Single changes in a minibinder against a bacterial spermine/spermidine synthase

Target, a bacterial spermine/spermidine synthase: MQGGVIGPERCAMETHYKRVLHRVTTPQGELQLQQILDRGDSEMPVYEIIYNGVFLMASYNILSEKALARHAIEPLDNGKSSLSILIGGLGIGYALQAALDYKNVAVADVVEINRHVAQWARTYFVQHNGGALFDPRVRLIQSDIKDYVKISEKTYNAIILDVDNGPARLALEGNRELYESPMVRKMRSMLITGGVLTVWSAHRCEKFLKCLEEIFHSTDVLTVEDIDKRGNPTDYFIYRSRR

Starting binder, 67 residues: EKYKAIVNDNPDYDIVEILKKHGLEKLKPVKKIIDGKPKQVMEVTPEQAVILAKQLPKYKGLKLIIE

Modelled complex:
Amino acid sequence: MQGGVIGPERCAMETHYKRVLHRVTTPQGELQLQQILDRGDSEMPVYEIIYNGVFLMASYNILSEKALARHAIEPLDNGKSSLSILIGGLGIGYALQAALDYKNVAVADVVEINRHVAQWARTYFVQHNGGALFDPRVRLIQSDIKDYVKISEKTYNAIILDVDNGPARLALEGNRELYESPMVRKMRSMLITGGVLTVWSAHRCEKFLKCLEEIFHSTDVLTVEDIDKRGNPTDYFIYRSRR
Amino acid sequence: EKYKAIVNDNPDYDIVEILKKHGLEKLKPVKKIIDGKPKQVMEVTPEQAVILAKQLPKYKGLKLIIE
Repeated sequence: MQGGVIGPERCAMETHYKRVLHRVTTPQGELQLQQILDRGDSEMPVYEIIYNGVFLMASYNILSEKALARHAIEPLDNGKSSLSILIGGLGIGYALQAALDYKNVAVADVVEINRHVAQWARTYFVQHNGGALFDPRVRLIQSDIKDYVKISEKTYNAIILDVDNGPARLALEGNRELYESPMVRKMRSMLITGGVLTVWSAHRCEKFLKCLEEIFHSTDVLTVEDIDKRGNPTDYFIYRSRR
Repeated sequence: EKYKAIVNDNPDYDIVEILKKHGLEKLKPVKKIIDGKPKQVMEVTPEQAVILAKQLPKYKGLKLIIE
């Protein structure tokens, strides 16, 4: 059993052609950009990002990634303040696009470990994300989100994490630290009072929920229905914590 | 910095008229054959790329790639 079990490759009955557009070896593992043929019928190509053989993100997971950003920012959008946003993980760029739709977002710091993902977001994914990487409010930071959080002295109104498949089934074992109490406390300290943390997850994780509840003033878990590769509804989860 | 914007050549649309409508009349598309298909190719700034990326999806049958 190679690579993992999450994403469109789980369906053994898939008959569509896939084309590997890029295969890149990174210090963190193998990264692939794949195009799914027969699914981009006339409007936009369908892409999947595969990391260490594990499905990580796809151009059809639109609703859950946009919801991730909207649930972080909407509670803070009072029409008064310029908002400073931290986004961990770029992917296709949907969360970034959704954040930039808020006119009072003044700065969006985007932390992405893989320079290739950022490059693809400017090129292959440009129509998907509305050219988000070209918005002058965006500051792209090439770093491991864990390292950035440890050393950052910046304070944000919202922190939006779309880094991995979530705490229940990690794509990268090294990301486990991100969901543990010391790192979660650090992220809380990086938020303004009343600031919001959101975390995308493919599965519920009660241990992570308990961790958030012990550290933040309030936490809820939002279920977001999205569309899988076959057009079927699939539930994803957003943890939302407020300082 | 400059990028290459590539749009399929769709007879239902006048790309020059679309560019003018969205404040991009200074862009000069050049017709080229890429992978056996006619394309309109233009050099764009990042600001122009954002405008294209936001506006072109509203035109059914136009596809944009920026390189």

The site of interest on the target has a helical part, which includes Gln97, Arg122 to Tyr124, Val126 to Asn129 and Phe134. Its loops contribute Asp41 to Pro45, Gly130, Gly131 and Asp135. Every structure and binding outcome here comes from prediction, and nothing has been measured.

Each mutant carries one change to the binder and is compared with the working design, the best sequence up to that point. At first this is the starting binder, which the model cannot place on the target with confidence.

Mutant 1. Lys54→Arg, in the binder's second helix, is predicted to be neutral for binding. One long, positively charged side chain replaces another, and neither version has a reliable placement on the target. The working design keeps Lys54.

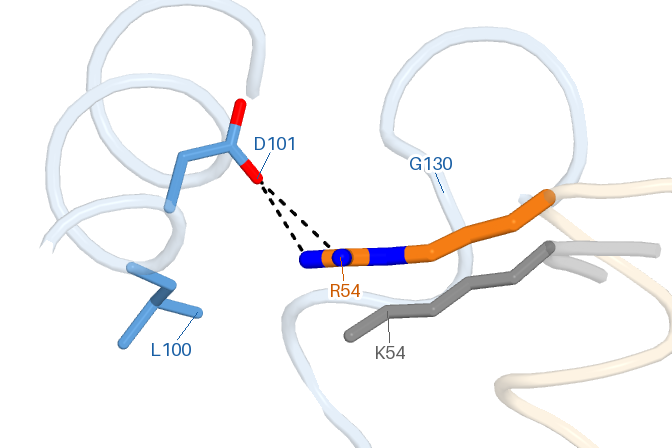
Lys54→Arg with target Leu100, Asp101 and Gly130, showing the old side chain in gray, the new one in orange and target residues in blue, as in all the close-ups. The close-ups each come from a single predicted structure, whose polar contacts are dashed; a bond that most other predictions lack is treated as absent in the text.

Mutant 2. With Leu64→Lys, in the fourth strand, one would expect weaker binding than with the working design. A hydrophobic side chain gives way to a charged one, but both complexes are too uncertain for contacts to explain the loss. Leu64 stays.

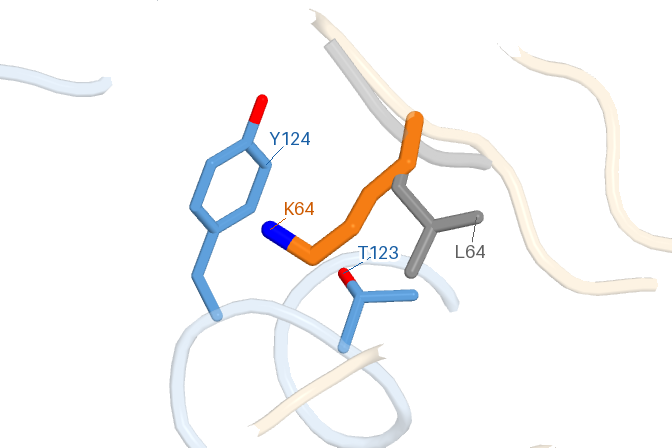
Leu64→Lys with target Thr123 and Tyr124, the old binder overlaid on the new pose.

Mutant 3. With Ala49→Arg, in the second helix, binding is expected to decrease. The change adds both bulk and charge where there was only a methyl group. The binder still has no settled position, so the cause cannot be traced, and the change is dropped.

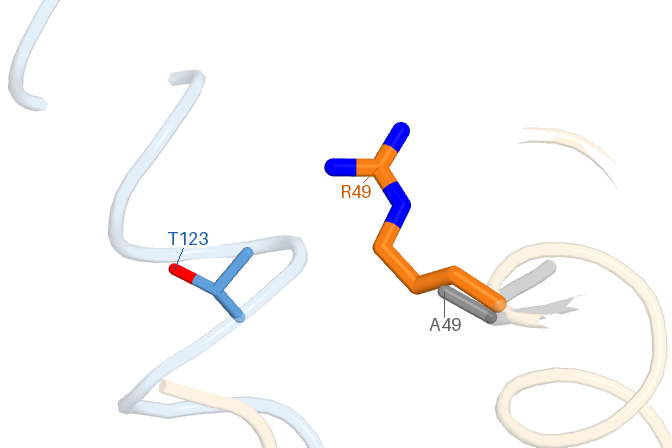
Ala49→Arg with target Thr123, the old binder overlaid on the new pose.

Mutant 4. For Ala53→Lys, one helical turn further along, the binding outlook is likely negative. Again a small residue becomes long and positive, and again there are no trustworthy contacts to compare. Ala53 stays.

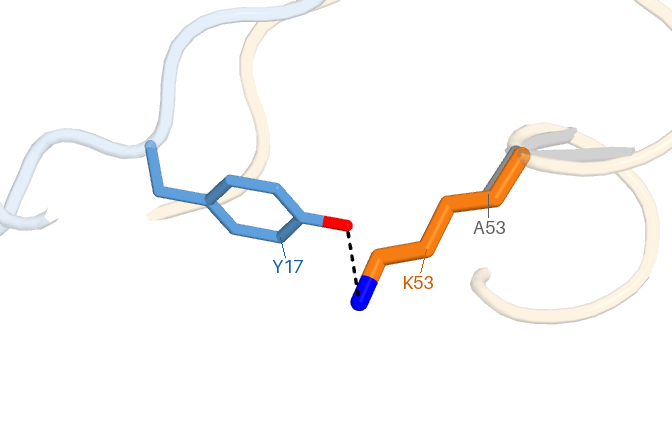
Ala53→Lys with target Tyr17, the old binder overlaid on the new pose.

Mutant 5. With Pro57→Gln in the second helix, the binder is predicted to bind far more tightly. A confident complex appears for the first time. Gln57 lies against target Gln127 and hydrogen-bonds to the backbone of target Gln127 and His128. Proline has no hydrogen-bond donor, whereas glutamine carries an amide on a flexible arm, well suited to reaching exposed backbone groups. Removing proline may also relax the binder's helix. Gln57 enters the working design.

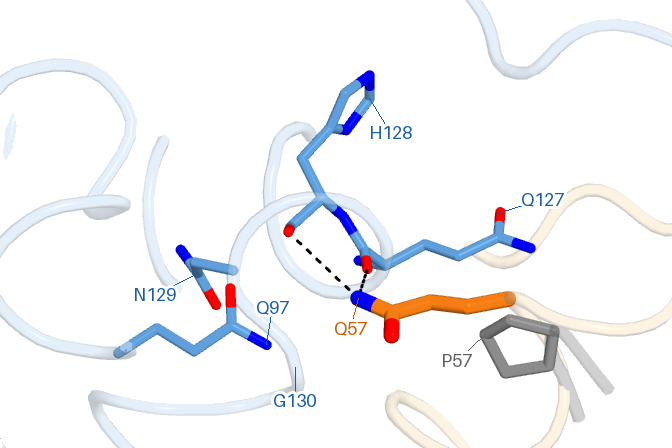
Pro57→Gln with target Gln97, Gln127, His128, Asn129 and Gly130.

Mutant 6. The model says Leu64→Gln greatly weakens the interface. In the working design, Leu64 rests against target Val126 and Gln127, and its backbone hydrogen-bonds to that same Gln127. With glutamine here, the complex is no longer reliably placed. A polar amide is probably a poor substitute for leucine beside the hydrophobic valine. Leu64 is retained.

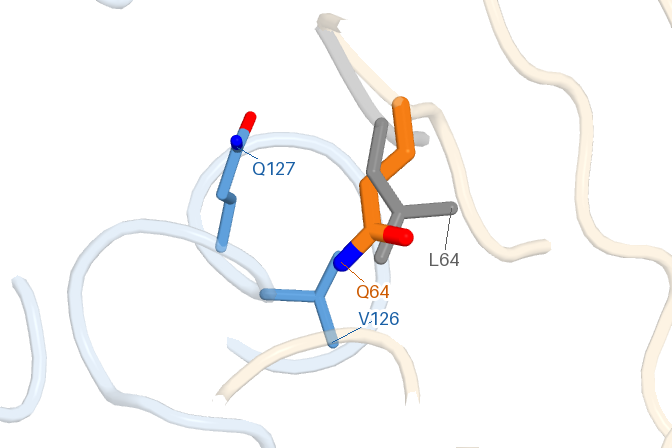
Leu64→Gln with target Val126 and Gln127, the mutant overlaid on the earlier design's pose.

Mutant 7. Applied to this binder, Gln57→Met is predicted to be strongly detrimental. Methionine has similar reach and also suits a helix, but it cannot donate hydrogen bonds to the backbone of target Gln127 and His128, and confidence in the complex collapses. This suggests that the gain in mutant 5 depends on the amide, and that removing proline is not enough. Gln57 stays.

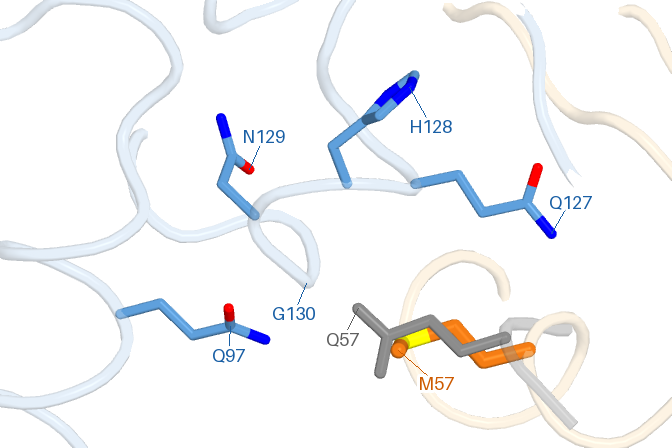
Gln57→Met with target Gln97, Gln127, His128, Asn129 and Gly130.

Mutant 8. One would expect Tyr3→Trp, in the first strand, to make binding much weaker. Tyr3 touches the ring of target Phe134, while the tryptophan mutant finds no dependable position. Both residues are aromatic, so the larger double ring may fit poorly, or the tyrosine hydroxyl may matter to the binder's fold. The working design keeps Tyr3.

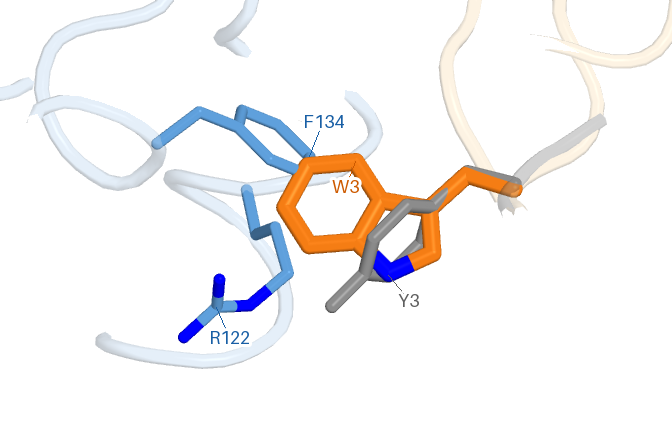
Tyr3→Trp with target Arg122 and Phe134, the mutant overlaid on the earlier design's pose.

Mutant 9. With Ile66→Thr, in the fourth strand, binding is expected to fall sharply. Ile66 contacts both target Val126 and Phe134, and without it the placement becomes uncertain. Threonine keeps the branched shape that strands favor, but it is smaller and brings a hydroxyl to a hydrophobic patch, which plausibly accounts for the loss. Ile66 stays.

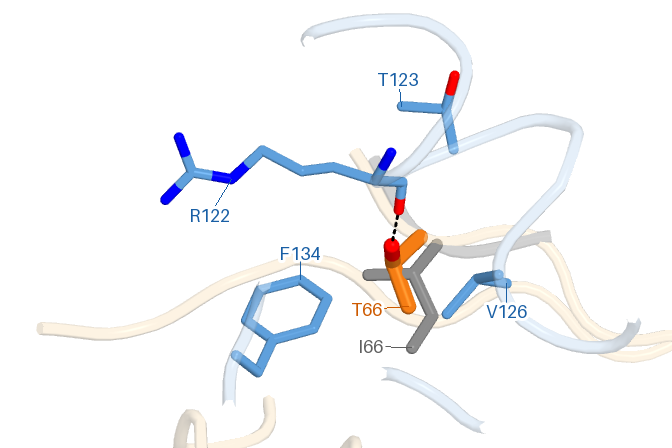
Ile66→Thr with target Arg122, Thr123, Val126 and Phe134.

Mutant 10. The binding outlook for Leu64→Tyr is likely negative. Tyrosine keeps leucine's contacts with target Val126 and Gln127, including the backbone hydrogen bond. The losses come in the second helix, where binder Pro46, Ala53 and Lys54 part from target Phe134, Val126 and Gly130, respectively. The larger ring seems to hold that helix away from the surface. The change is dropped.

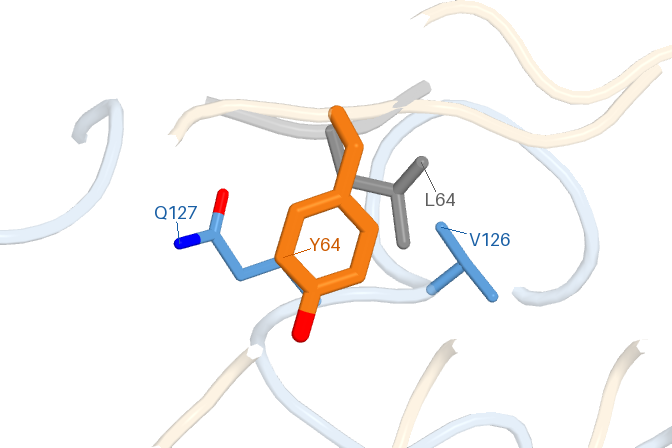
Leu64→Tyr with target Val126 and Gln127.

Mutant 11. With Ala49→Ile in place, the binder is predicted to bind more tightly. Both side chains touch target Phe134, but isoleucine offers the ring more hydrophobic surface, which may outweigh the accompanying loss of contact between binder Ile66 and that ring. Given the result with arginine in mutant 3, added bulk here apparently helps when it is nonpolar. Ile49 is carried forward.

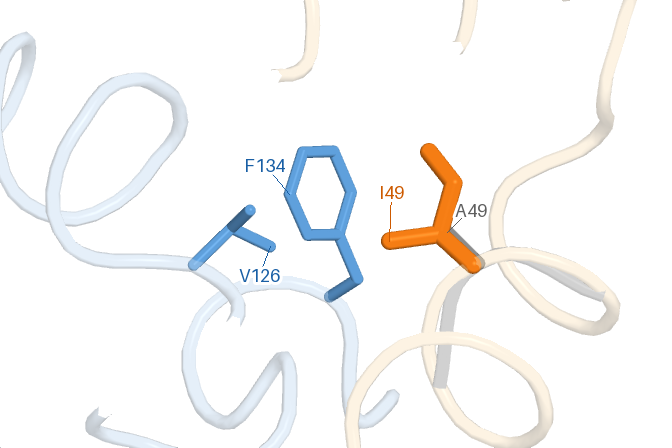
Ala49→Ile with target Val126 and Phe134.

Mutant 12. The model says Ile66→Val leaves the interface about as strong as before. Valine preserves the contact with target Val126. Elsewhere, binder Gly61 gains a backbone-to-backbone hydrogen bond with target Ser42, and binder Lys63 gains a hydrogen bond to the backbone of target Asp41, without a net benefit. Valine is about the size of threonine, so polarity is the likelier problem in mutant 9, although that mutant lacked Ile49. Ile66 remains.

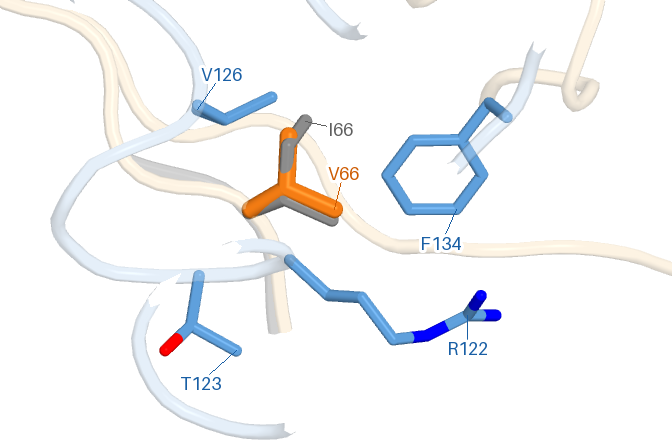
Ile66→Val with target Arg122, Thr123, Val126 and Phe134.

Mutant 13. Leu64→Ser is predicted to be highly detrimental to binding. Serine keeps the backbone hydrogen bond to target Gln127 and adds another from its side chain, but it gives up leucine's close fit against target Val126 and Gln127. The new bond apparently cannot repay the lost hydrophobic contact. Leu64 stays, having also fared better than lysine, glutamine and tyrosine.

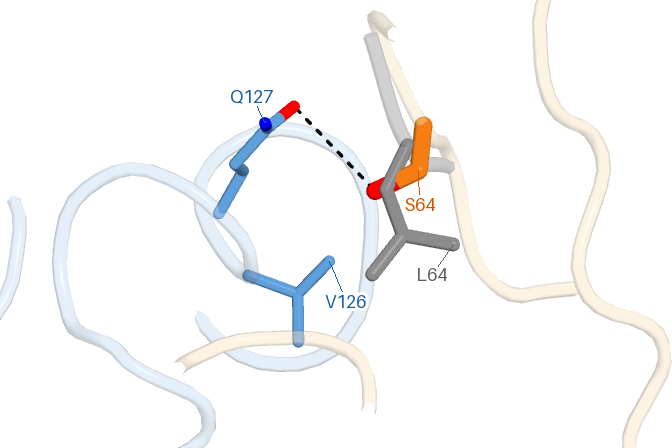
Leu64→Ser with target Val126 and Gln127.

Mutant 14. One would expect the Ala53→Arg mutant to bind far more weakly than the working design. Ala53 sits close against target Val126 and Gly130, and with arginine the model can no longer settle on a complex. Glycine lets a partner approach the target backbone closely, probably leaving no room for a long, charged side chain. Lysine's result in mutant 4 is consistent with this. Ala53 is retained.

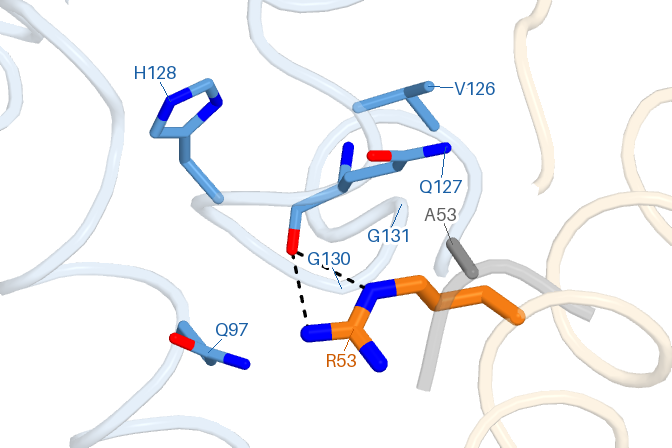
Ala53→Arg with target Gln97, Val126, Gln127, His128, Gly130 and Gly131.

Mutant 15. With Lys63→Asn, in the fourth strand, binding is expected to increase. Old and new side chains both lie against target Pro45, so the contacts do not explain the gain. A shorter, less flexible residue may settle more easily beside this target loop. Asn63 joins the working design.

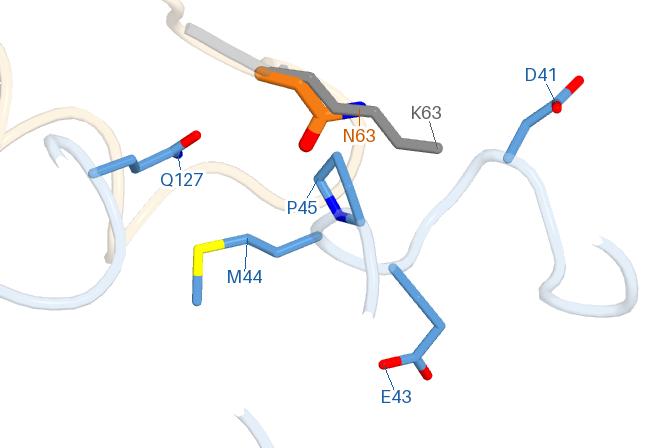
Lys63→Asn with target Asp41, Glu43, Met44, Pro45 and Gln127.

Mutant 16. For Ile65→Phe, in the same strand, the binding outlook is likely positive. Isoleucine only grazes target Tyr47, Thr123 and Val126, whereas phenylalanine makes full contact with target Thr123 and Tyr124. Its longer, flat side chain seems to cover surface that isoleucine cannot reach, and it has an aromatic partner in the tyrosine. Phe65 is carried forward.

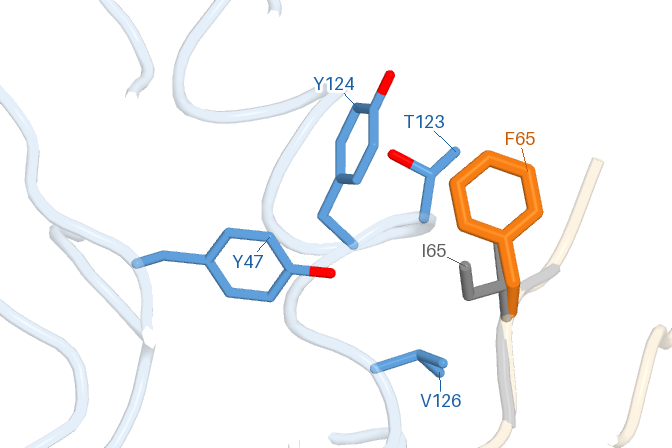
Ile65→Phe with target Tyr47, Thr123, Tyr124 and Val126.

Mutant 17. With Leu56→Lys in the second helix, the binder is predicted to bind much more loosely. Leu56 hydrogen-bonds to target Gln127 through its backbone. Lysine instead lies against target Met44 and Gln127, and that bond disappears. So do the bonds from binder Gln57 to the backbone of target Gln127 and His128, and a backbone bond between binder Gly61 and target Ser42 that the working design has by now acquired. Leucine probably holds this stretch of the binder in the shape those bonds need. Leu56 stays.

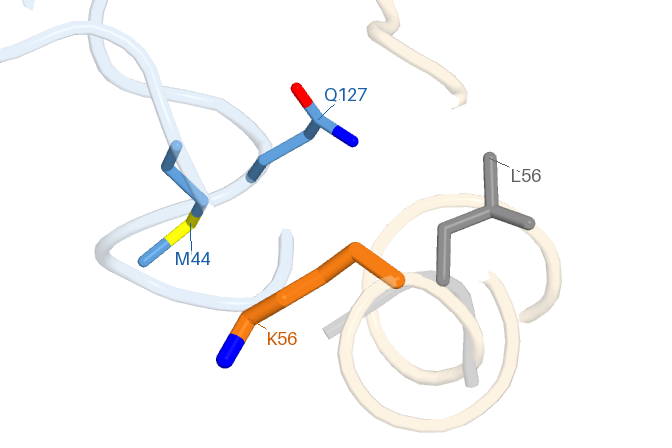
Leu56→Lys with target Met44 and Gln127.

The best design overall is mutant 16, which combines Pro57→Gln, Ala49→Ile, Lys63→Asn and Ile65→Phe. Its interface is modelled with confidence, and it is predicted to bind far better than the starting binder.

Final binder: EKYKAIVNDNPDYDIVEILKKHGLEKLKPVKKIIDGKPKQVMEVTPEQIVILAKQLQKYKGLNLFIE

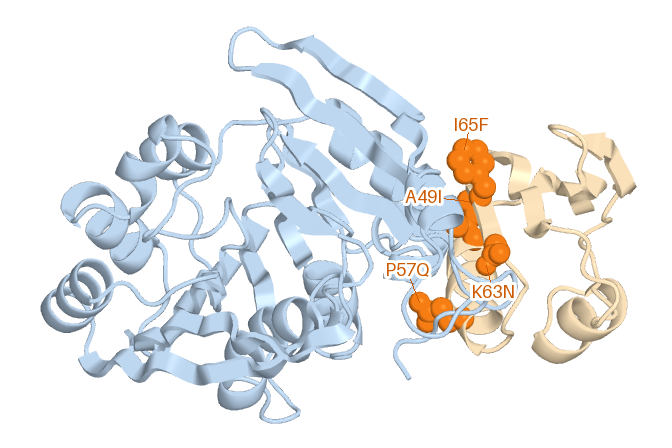
The whole final complex, with the target in pale blue, the binder in pale orange and the side chains that differ from the start as orange spheres.

For this target, the predictions favor a hydrogen-bonded anchor beside a closely fitted hydrophobic patch. The anchor centers on target Gln127. Binder position 57 does best with glutamine, whose amide reaches the backbone of target Gln127 and His128. The backbones of binder Leu56, Leu62 and Leu64 also bond to target Gln127, and binder Gly61 pairs with the backbone of target Ser42.

The patch is formed by target Val126 and Phe134. Against the valine, the predictions favor leucine at binder position 64, isoleucine or valine at 66, and a small alanine at 53, which also lies against target Gly130 along with binder Lys54. Around the phenylalanine they favor tyrosine at binder position 3 and isoleucine at 49, alongside binder Pro46 and Val50. At the edges, phenylalanine at 65 suits target Thr123 and Tyr124, and asparagine at 63 is preferred to lysine beside target Pro45.

The modelled results argue against polar side chains at binder positions 64 and 66, long positive ones at 49, 53 and 56, larger rings at 3 and 64, and any loss of the hydrogen-bond donor at 57. They also suggest that a new contact is worth little if it costs the hydrophobic fit or disturbs the anchor.